Mutational analysis of a minibinder against the antibiotic biosynthesis monooxygenase of Gaiella occulta

Target sequence: MQALEMARFRVAPERVTEMREKRKVALEALRGEFPGLVSEQLVRLDERTWMDLIVWDTRETADTAAERAPQIPEAAAYFGALDEVVAMEHGEVVHSG

Starting binder sequence (74 residues): SEEEREIRRLADEIERLLEEYVERLRRAGAGGEEIQAALNTAGAHHMMIAHAKQDPDPVEALRRVLRMAQALLQ

Folding the sequences together gives this model.
């Protein structure tokens, strides 16, 4: 069963370009490390608030990725470009259209 | 609840230690690369806090993150 990762964070408007560049590099590294990364979307909720939506092939892969991403340099660089991590949650994908 | 209060207490303490870690480097005159590495480390810990809150045992998971943050200041 696929799992959805939902990470809500804040970043100042002037840091958005840096955040997006580092996110791109982080995702490249994560795809290389975890073939189970199925898809990703980046959502802007308001001027400073964003959400990462990442679909993983299994909940196990999602959990492993969350545990190991902090030790992947490119992922850590992306996390360092964020002003605040508001929440991180996982859900089961019960339907996709 | 008592668990929710402990979770908030642990998360707040970890965040305080991460702020102190970066600030110590700034006061010491650390260069831009060293400050950026410290910010990356702090960012990684903020993600670990967020992930730990959804662990089956969030308090124990946060205590592990707290120990990691404490080690940065050793």
């Amino acid at each position: 069963m696929q799992a959805l990762e939902m990470a809500r964070f804040r970043v100042a408007p002037e840091r958005v370009t840096e955040m997006r560049e580092k996110r791109k590099v982080a995702l490249e590294a994560l795809r290389g490390e975890f073939p189970g990364l199925v898809s990703e979307q980046l959502v802007r909720l308001d001027e400073r608030t964003w959400m990462d939506l990442i679909v993983w092939d299994t909940r196990e892969t999602a959990d492993t990725a969350a545990e190991r991403a902090p030790q992947i340099p490119e992922a850590a660089a992306y996390f360092g470009a964020l002003d605040e991590v508001v929440a991180m949650e996982h859900g089961e994908v019960v339907h996709s259209g | 609840s008592e668990e929710e209060r402990e979770i908030r207490r642990l998360a707040d303490e970890i965040e305080r230690l991460l702020e102190e870690y970066v600030e110590r480097l700034r006061r010491a005159g650390a260069g831009g690369e060293e400050i950026q590495a410290a910010l990356n480390t702090a960012g990684a810990h903020h993600m670990m806090i967020a992930h730990a809150k959804q662990d089956p045992d969030p308090v124990e998971a946060l205590r592990r993150v707290l120990r990691m943050a404490q080690a940065l200041l050793q």

The site on the monooxygenase comprised a helical part (D63, A66, E67, A69, P70, A76, A77, F79 and G80) and a strand (V85 to H90). The starting binder met it with helix 2. Binder N40 lay against target A76 and A77, binder A44 and M48 against target P70, and binder M47 against target F79 and V85. Binder H51 touched target A66 and M88, while binder Q54 reached target M88 and E89.

All structures and outcomes were computed rather than measured, with each effect judged by comparing predicted interfaces. Each trial mutated the working design, meaning the best binder up to that point.

Trial 1. The mutations were M48Q and Q54S, and the predicted hold on the target was looser. Q48 still touched target P70 and added hydrogen bonds to the backbone of target A66 and E67. S54 preserved the hydrogen bond to the backbone of target M88, and binder H51 gained one to target D63. These contacts did not explain the loss, and the pair was dropped.

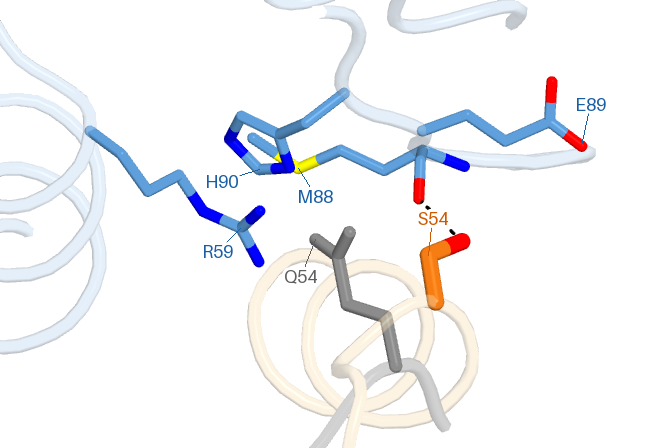
Q54S near target R59, M88, E89 and H90, with the old side chain gray, the new one orange and target residues blue. These views use one predicted model apiece and draw its polar contacts as dashes; the text counts only contacts that most of the models share.

Trial 2. Once H51R and Q54S were in the sequence, predicted affinity was much higher. R51 retained the histidine's contacts with target A66 and M88 and formed a salt bridge with target D63. S54 kept the backbone hydrogen bond to target M88 but lost touch with target E89. Arginine's reach and positive charge plausibly suited this acidic spot, although neither mutation was tested alone. This variant became the working design.

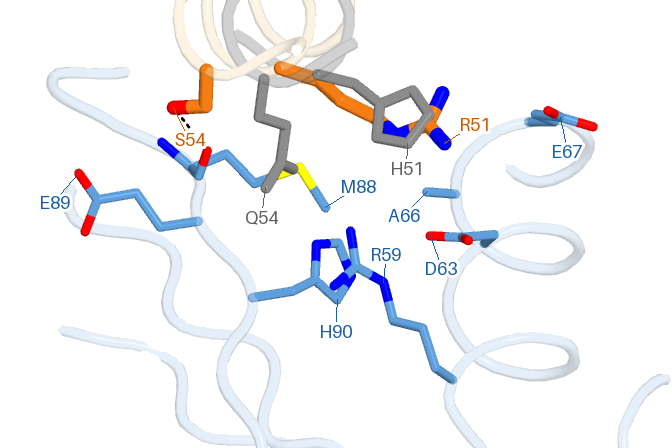
H51R and Q54S with target D63, A66, M88 and E89.

Trial 3. The variant carrying N40D and M48Q showed a large loss of predicted affinity. D40 lay against target A76 and A77, as asparagine had. Q48 stayed on target P70 and hydrogen-bonded to the backbone of target A66. A second loss involving M48Q suggested that a nonpolar side chain better suited the proline ring. Neither mutation was kept.

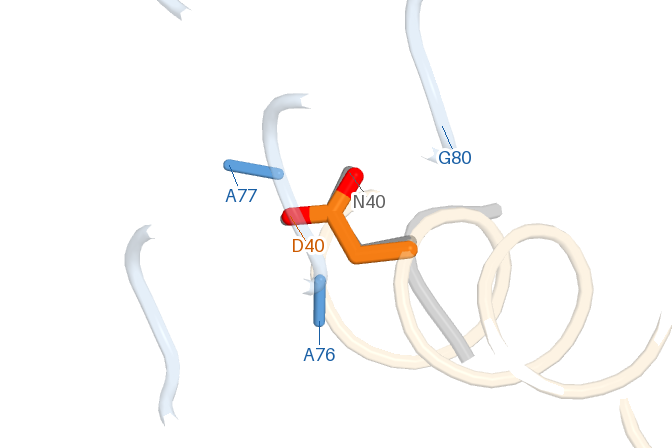
N40D beside target A76, A77 and G80.

Trial 4. With L39I and R51A, the modelled hold was neither tighter nor looser. I39 rested against target G80, which leucine had only grazed. A51 still touched target M88 but gave up target A66 and the salt bridge to target D63. Either the bridge was dispensable or the new packing offset its loss. The working design retained L39 and R51.

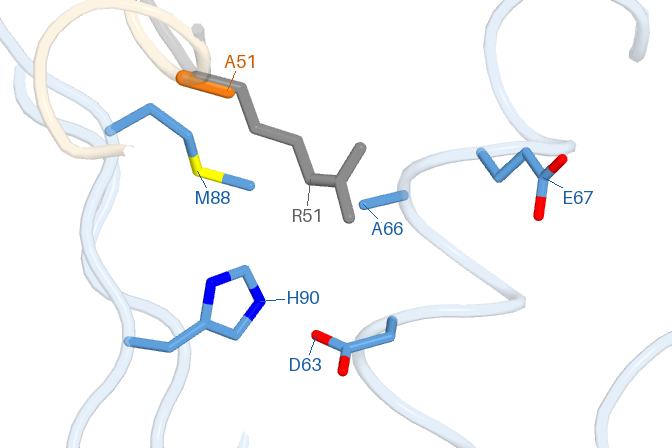
R51A with target D63, A66 and M88.

Trial 5. After G43I and M47I were introduced, expected affinity was much lower. G43 had lightly touched target F79 and G80, while M47 had nestled among target F79, V85 and M88. The variant could not be placed reliably, so its contacts were unknown. Branched isoleucines may have crowded this close approach, and both were discarded.

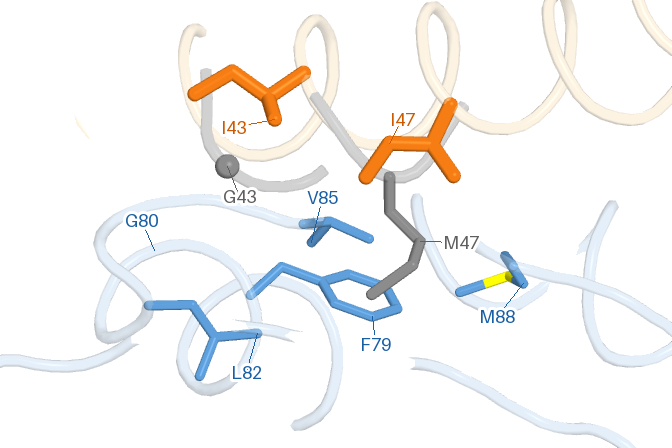
G43I and M47I near target F79, G80, V85 and M88.

Trial 6. The N40Y and M68Y variant gave a large predicted loss of affinity. N40 had lain against target A76 and A77, whereas M68, on binder helix 3, had only brushed target Q71. No dependable pose emerged. An aromatic ring may have been too bulky at position 40, though M68Y could also have contributed. The working design was unchanged.

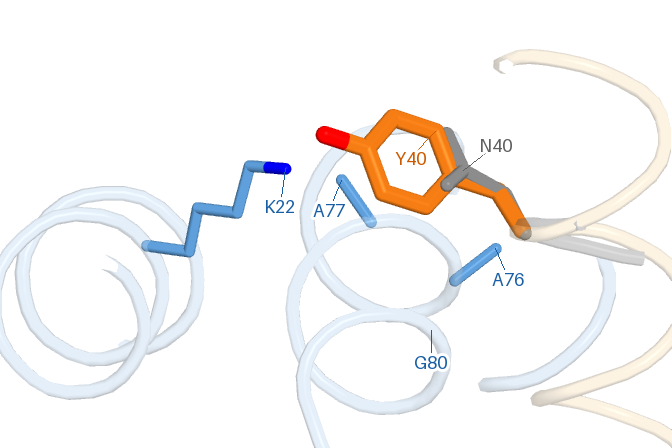
N40Y near target K22, A76, A77 and G80, with the variant laid onto the earlier design's pose.

Trial 7. The mutations were M47W and R51K, and the computed hold was far looser. They replaced the methionine contacting target F79, V85 and M88 and the arginine paired with target D63, and the binder's placement became uncertain. Because lysine kept the charge, and alanine had been tolerated there in trial 4, tryptophan's bulk was the likelier cause. The pair was set aside.

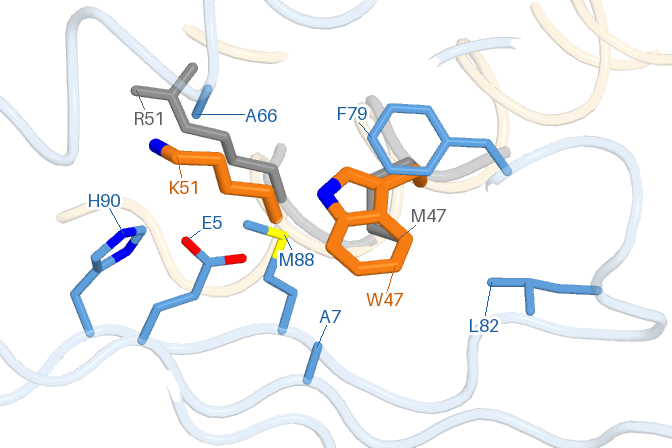
M47W and R51K with target A66, F79, M88 and H90.

Trial 8. Once H46K and Q74D were in place, predicted affinity was much lower. Position 46 exchanged a glancing contact with target V85 for one with target D83. Position 74, at the binder's C-terminus, made no consistent target contact before or after. The contacts left the loss unexplained, and neither mutation was retained.

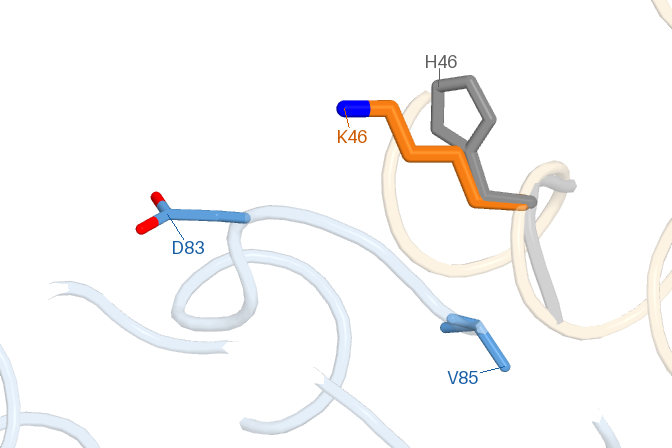
H46K near target D83 and V85.

Trial 9. The variant with N40F and A50V showed a large drop in predicted affinity. N40 had touched target A76 and A77, and A50 had sat against target V85 and A87. The new complex was too uncertain to interpret. Both mutations added bulk opposite small target residues, suggesting crowding, and both were dropped.

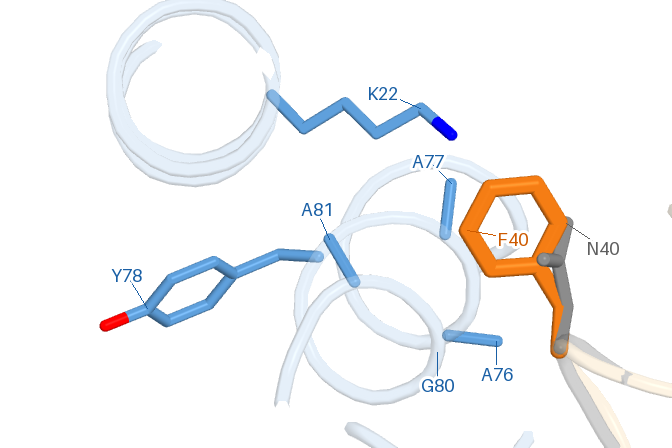
N40F near target A76, A77 and G80, with the variant superimposed on the earlier design's pose.

Trial 10. With G43A and M48E, the predicted hold was far looser. G43 had skirted target F79 and G80, and M48 had covered target P70, but the variant had no reliable pose. A carboxylate beside that proline and near target E67 was a plausible liability, although its effect was not isolated. The working design stood.

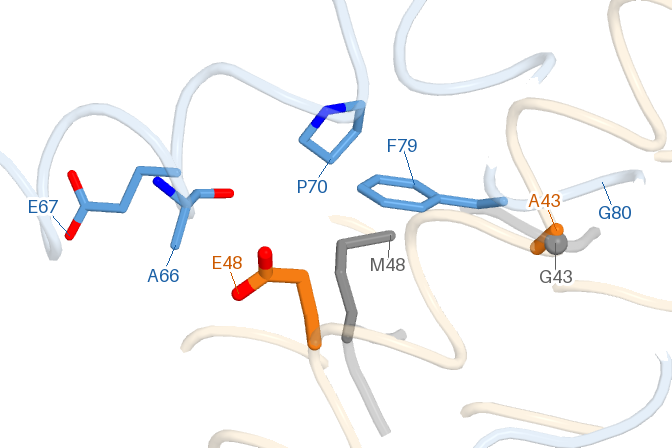
G43A and M48E with target E67, P70, F79 and G80.

Trial 11. After A44G and A50S were introduced, computed affinity was much lower. A44 had touched target P70, and A50 target V85 and A87; the variant's contacts could not be assigned. Glycine may have weakened the helix and its packing, while serine brought a hydroxyl to a nonpolar patch. Both alanines were retained.

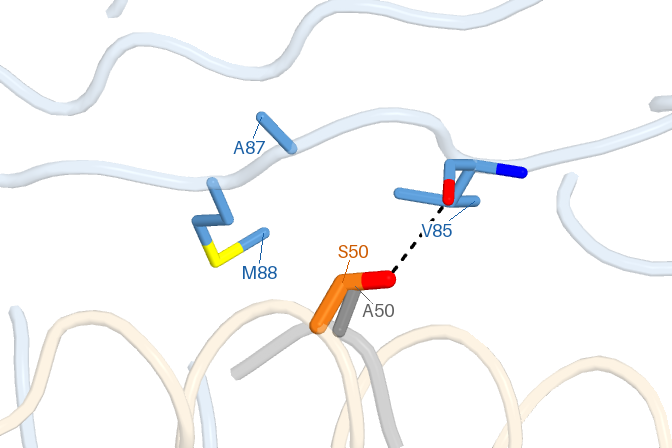
A50S beside target V85, A87 and M88.

Trial 12. The M48E and R51L variant gave a large loss of predicted affinity. E48 only grazed target P70, and L51 kept target A66 but lost target D63 and M88. The binder shifted, moving its M47 from target V85 and M88 to target A69, P70 and A75. This again suggested that glutamate was ill suited to position 48, though R51L may have contributed. Neither was carried forward.

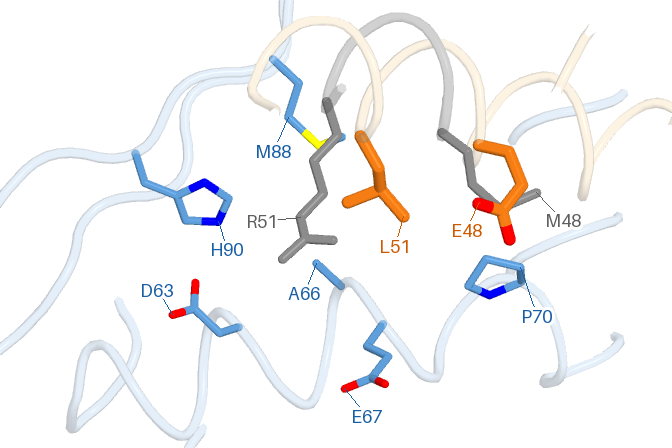
M48E and R51L with target D63, A66, P70 and M88.

Trial 13. The mutations were N40D and G43A, and the predicted hold was tighter. D40 kept the contacts with target A76 and A77, while A43 pressed against target F79, which glycine had scarcely reached. Binder A44 gained target A76 and F79, and binder H45 gained target P70, although binder A50 lost target A87. The added methyl group may have filled a small gap. Both mutations had earlier lost alongside M48Q or M48E, which further implicated position 48 in those results. This variant became the working design.

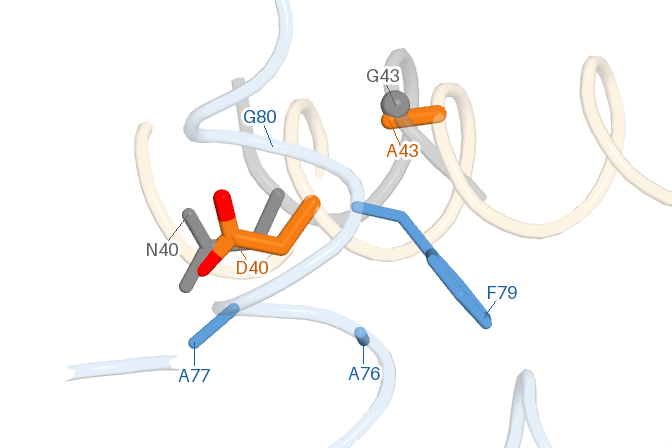
N40D and G43A with target A76, A77, F79 and G80.

Trial 14. Once D40N and A50D were in the sequence, expected affinity was much lower. Position 40 lost target A76 and A77, position 50 lost target V85, and binder S54 lost target E89. Since asparagine had served in earlier working designs, a charge facing the nonpolar strand residues was the likelier cause. D40 and A50 were kept.

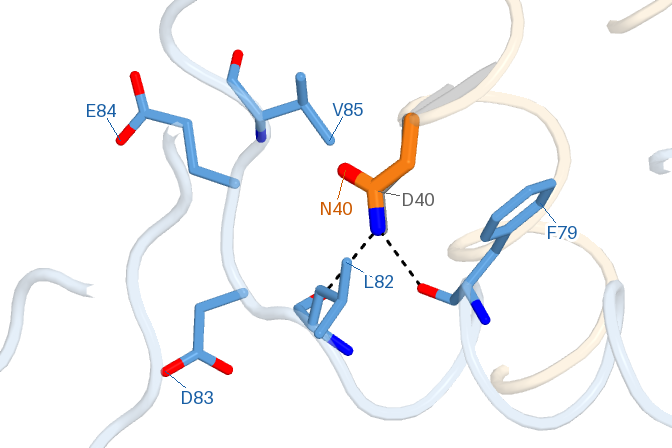
D40N with target F79, L82, D83 and V85, with the old binder laid onto the new pose.

Trial 15. The variant carrying S54T and D55E showed a loss of predicted affinity. Like serine, T54 hydrogen-bonded to the backbone of target M88 and touched target E89. In the adjoining binder loop, E55 brushed target R59, whereas aspartate had made no consistent contact. These small differences did not account for the result, and the pair was discarded.

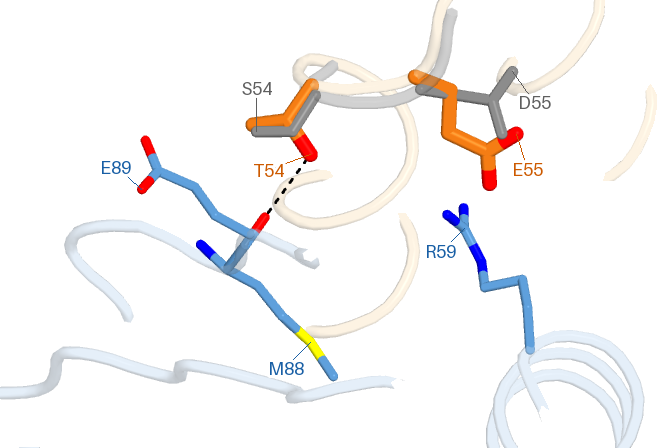
S54T and D55E near target R59, M88 and E89.

Trial 16. With H45Y and M48L, the modelled hold was tighter. Y45 remained on target P70, and L48 lay against target A66 and P70, where methionine had met target E67 and P70. Binder M47 gained target A66, and binder R64 formed a salt bridge with target E67. Hydrogen bonds from binder R51 to target H90 and from binder S54 to target M88 disappeared, as did a close approach of like charges between binder R51 and target R59. Better nonpolar packing and charge pairing may have outweighed the lost bonds. Both mutations were kept.

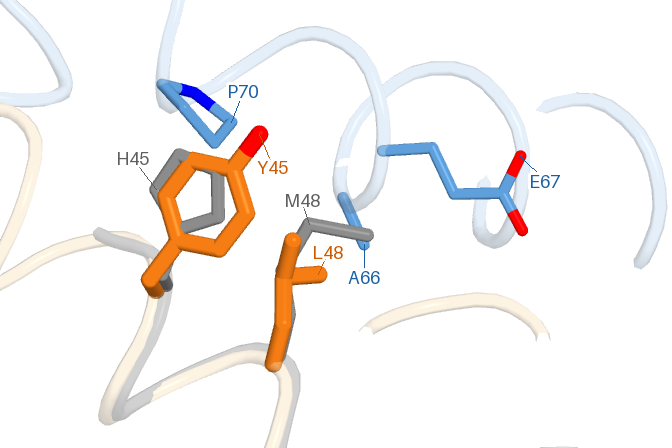
H45Y and M48L with target A66, E67 and P70.

The best design was that of trial 16, carrying N40D, G43A, H45Y, M48L, H51R and Q54S. Its interface was modelled with confidence, and its predicted affinity was far above that of the starting binder.

Final binder sequence: SEEEREIRRLADEIERLLEEYVERLRRAGAGGEEIQAALDTAAAYHMLIARAKSDPDPVEALRRVLRMAQALLQ

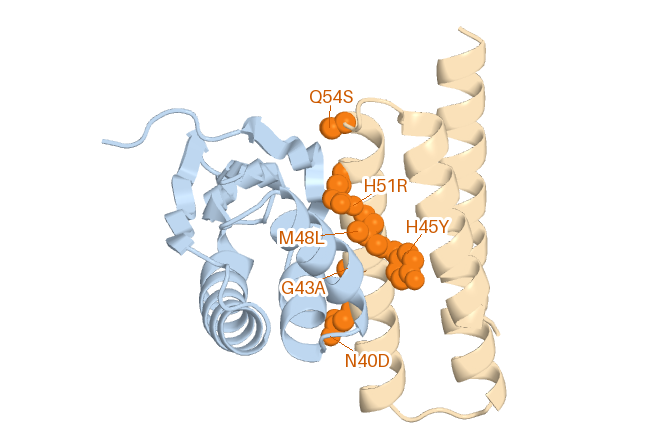
The whole final complex, with the target pale blue, the binder pale orange and side chains that differ from the start as orange spheres.

Overall, the predictions favored a helix with a close-fitting nonpolar face, though paired mutations left each residue's role an inference. Binder M47 spanned target A66, F79, V85 and M88, flanked by alanines at 43, 44 and 50. Binder Y45 and L48 supplied aromatic and aliphatic cover for target P70, and a compact aspartate or asparagine at 40 suited target A76 and A77. Binder R51 and R64 paired with target D63 and E67, respectively, although the R51 bridge did not appear essential. The predictions disfavored variants with aromatic residues at 40, isoleucine at 43, glycine at 44, isoleucine or tryptophan at 47, glutamine or glutamate at 48, or larger or polar side chains at 50.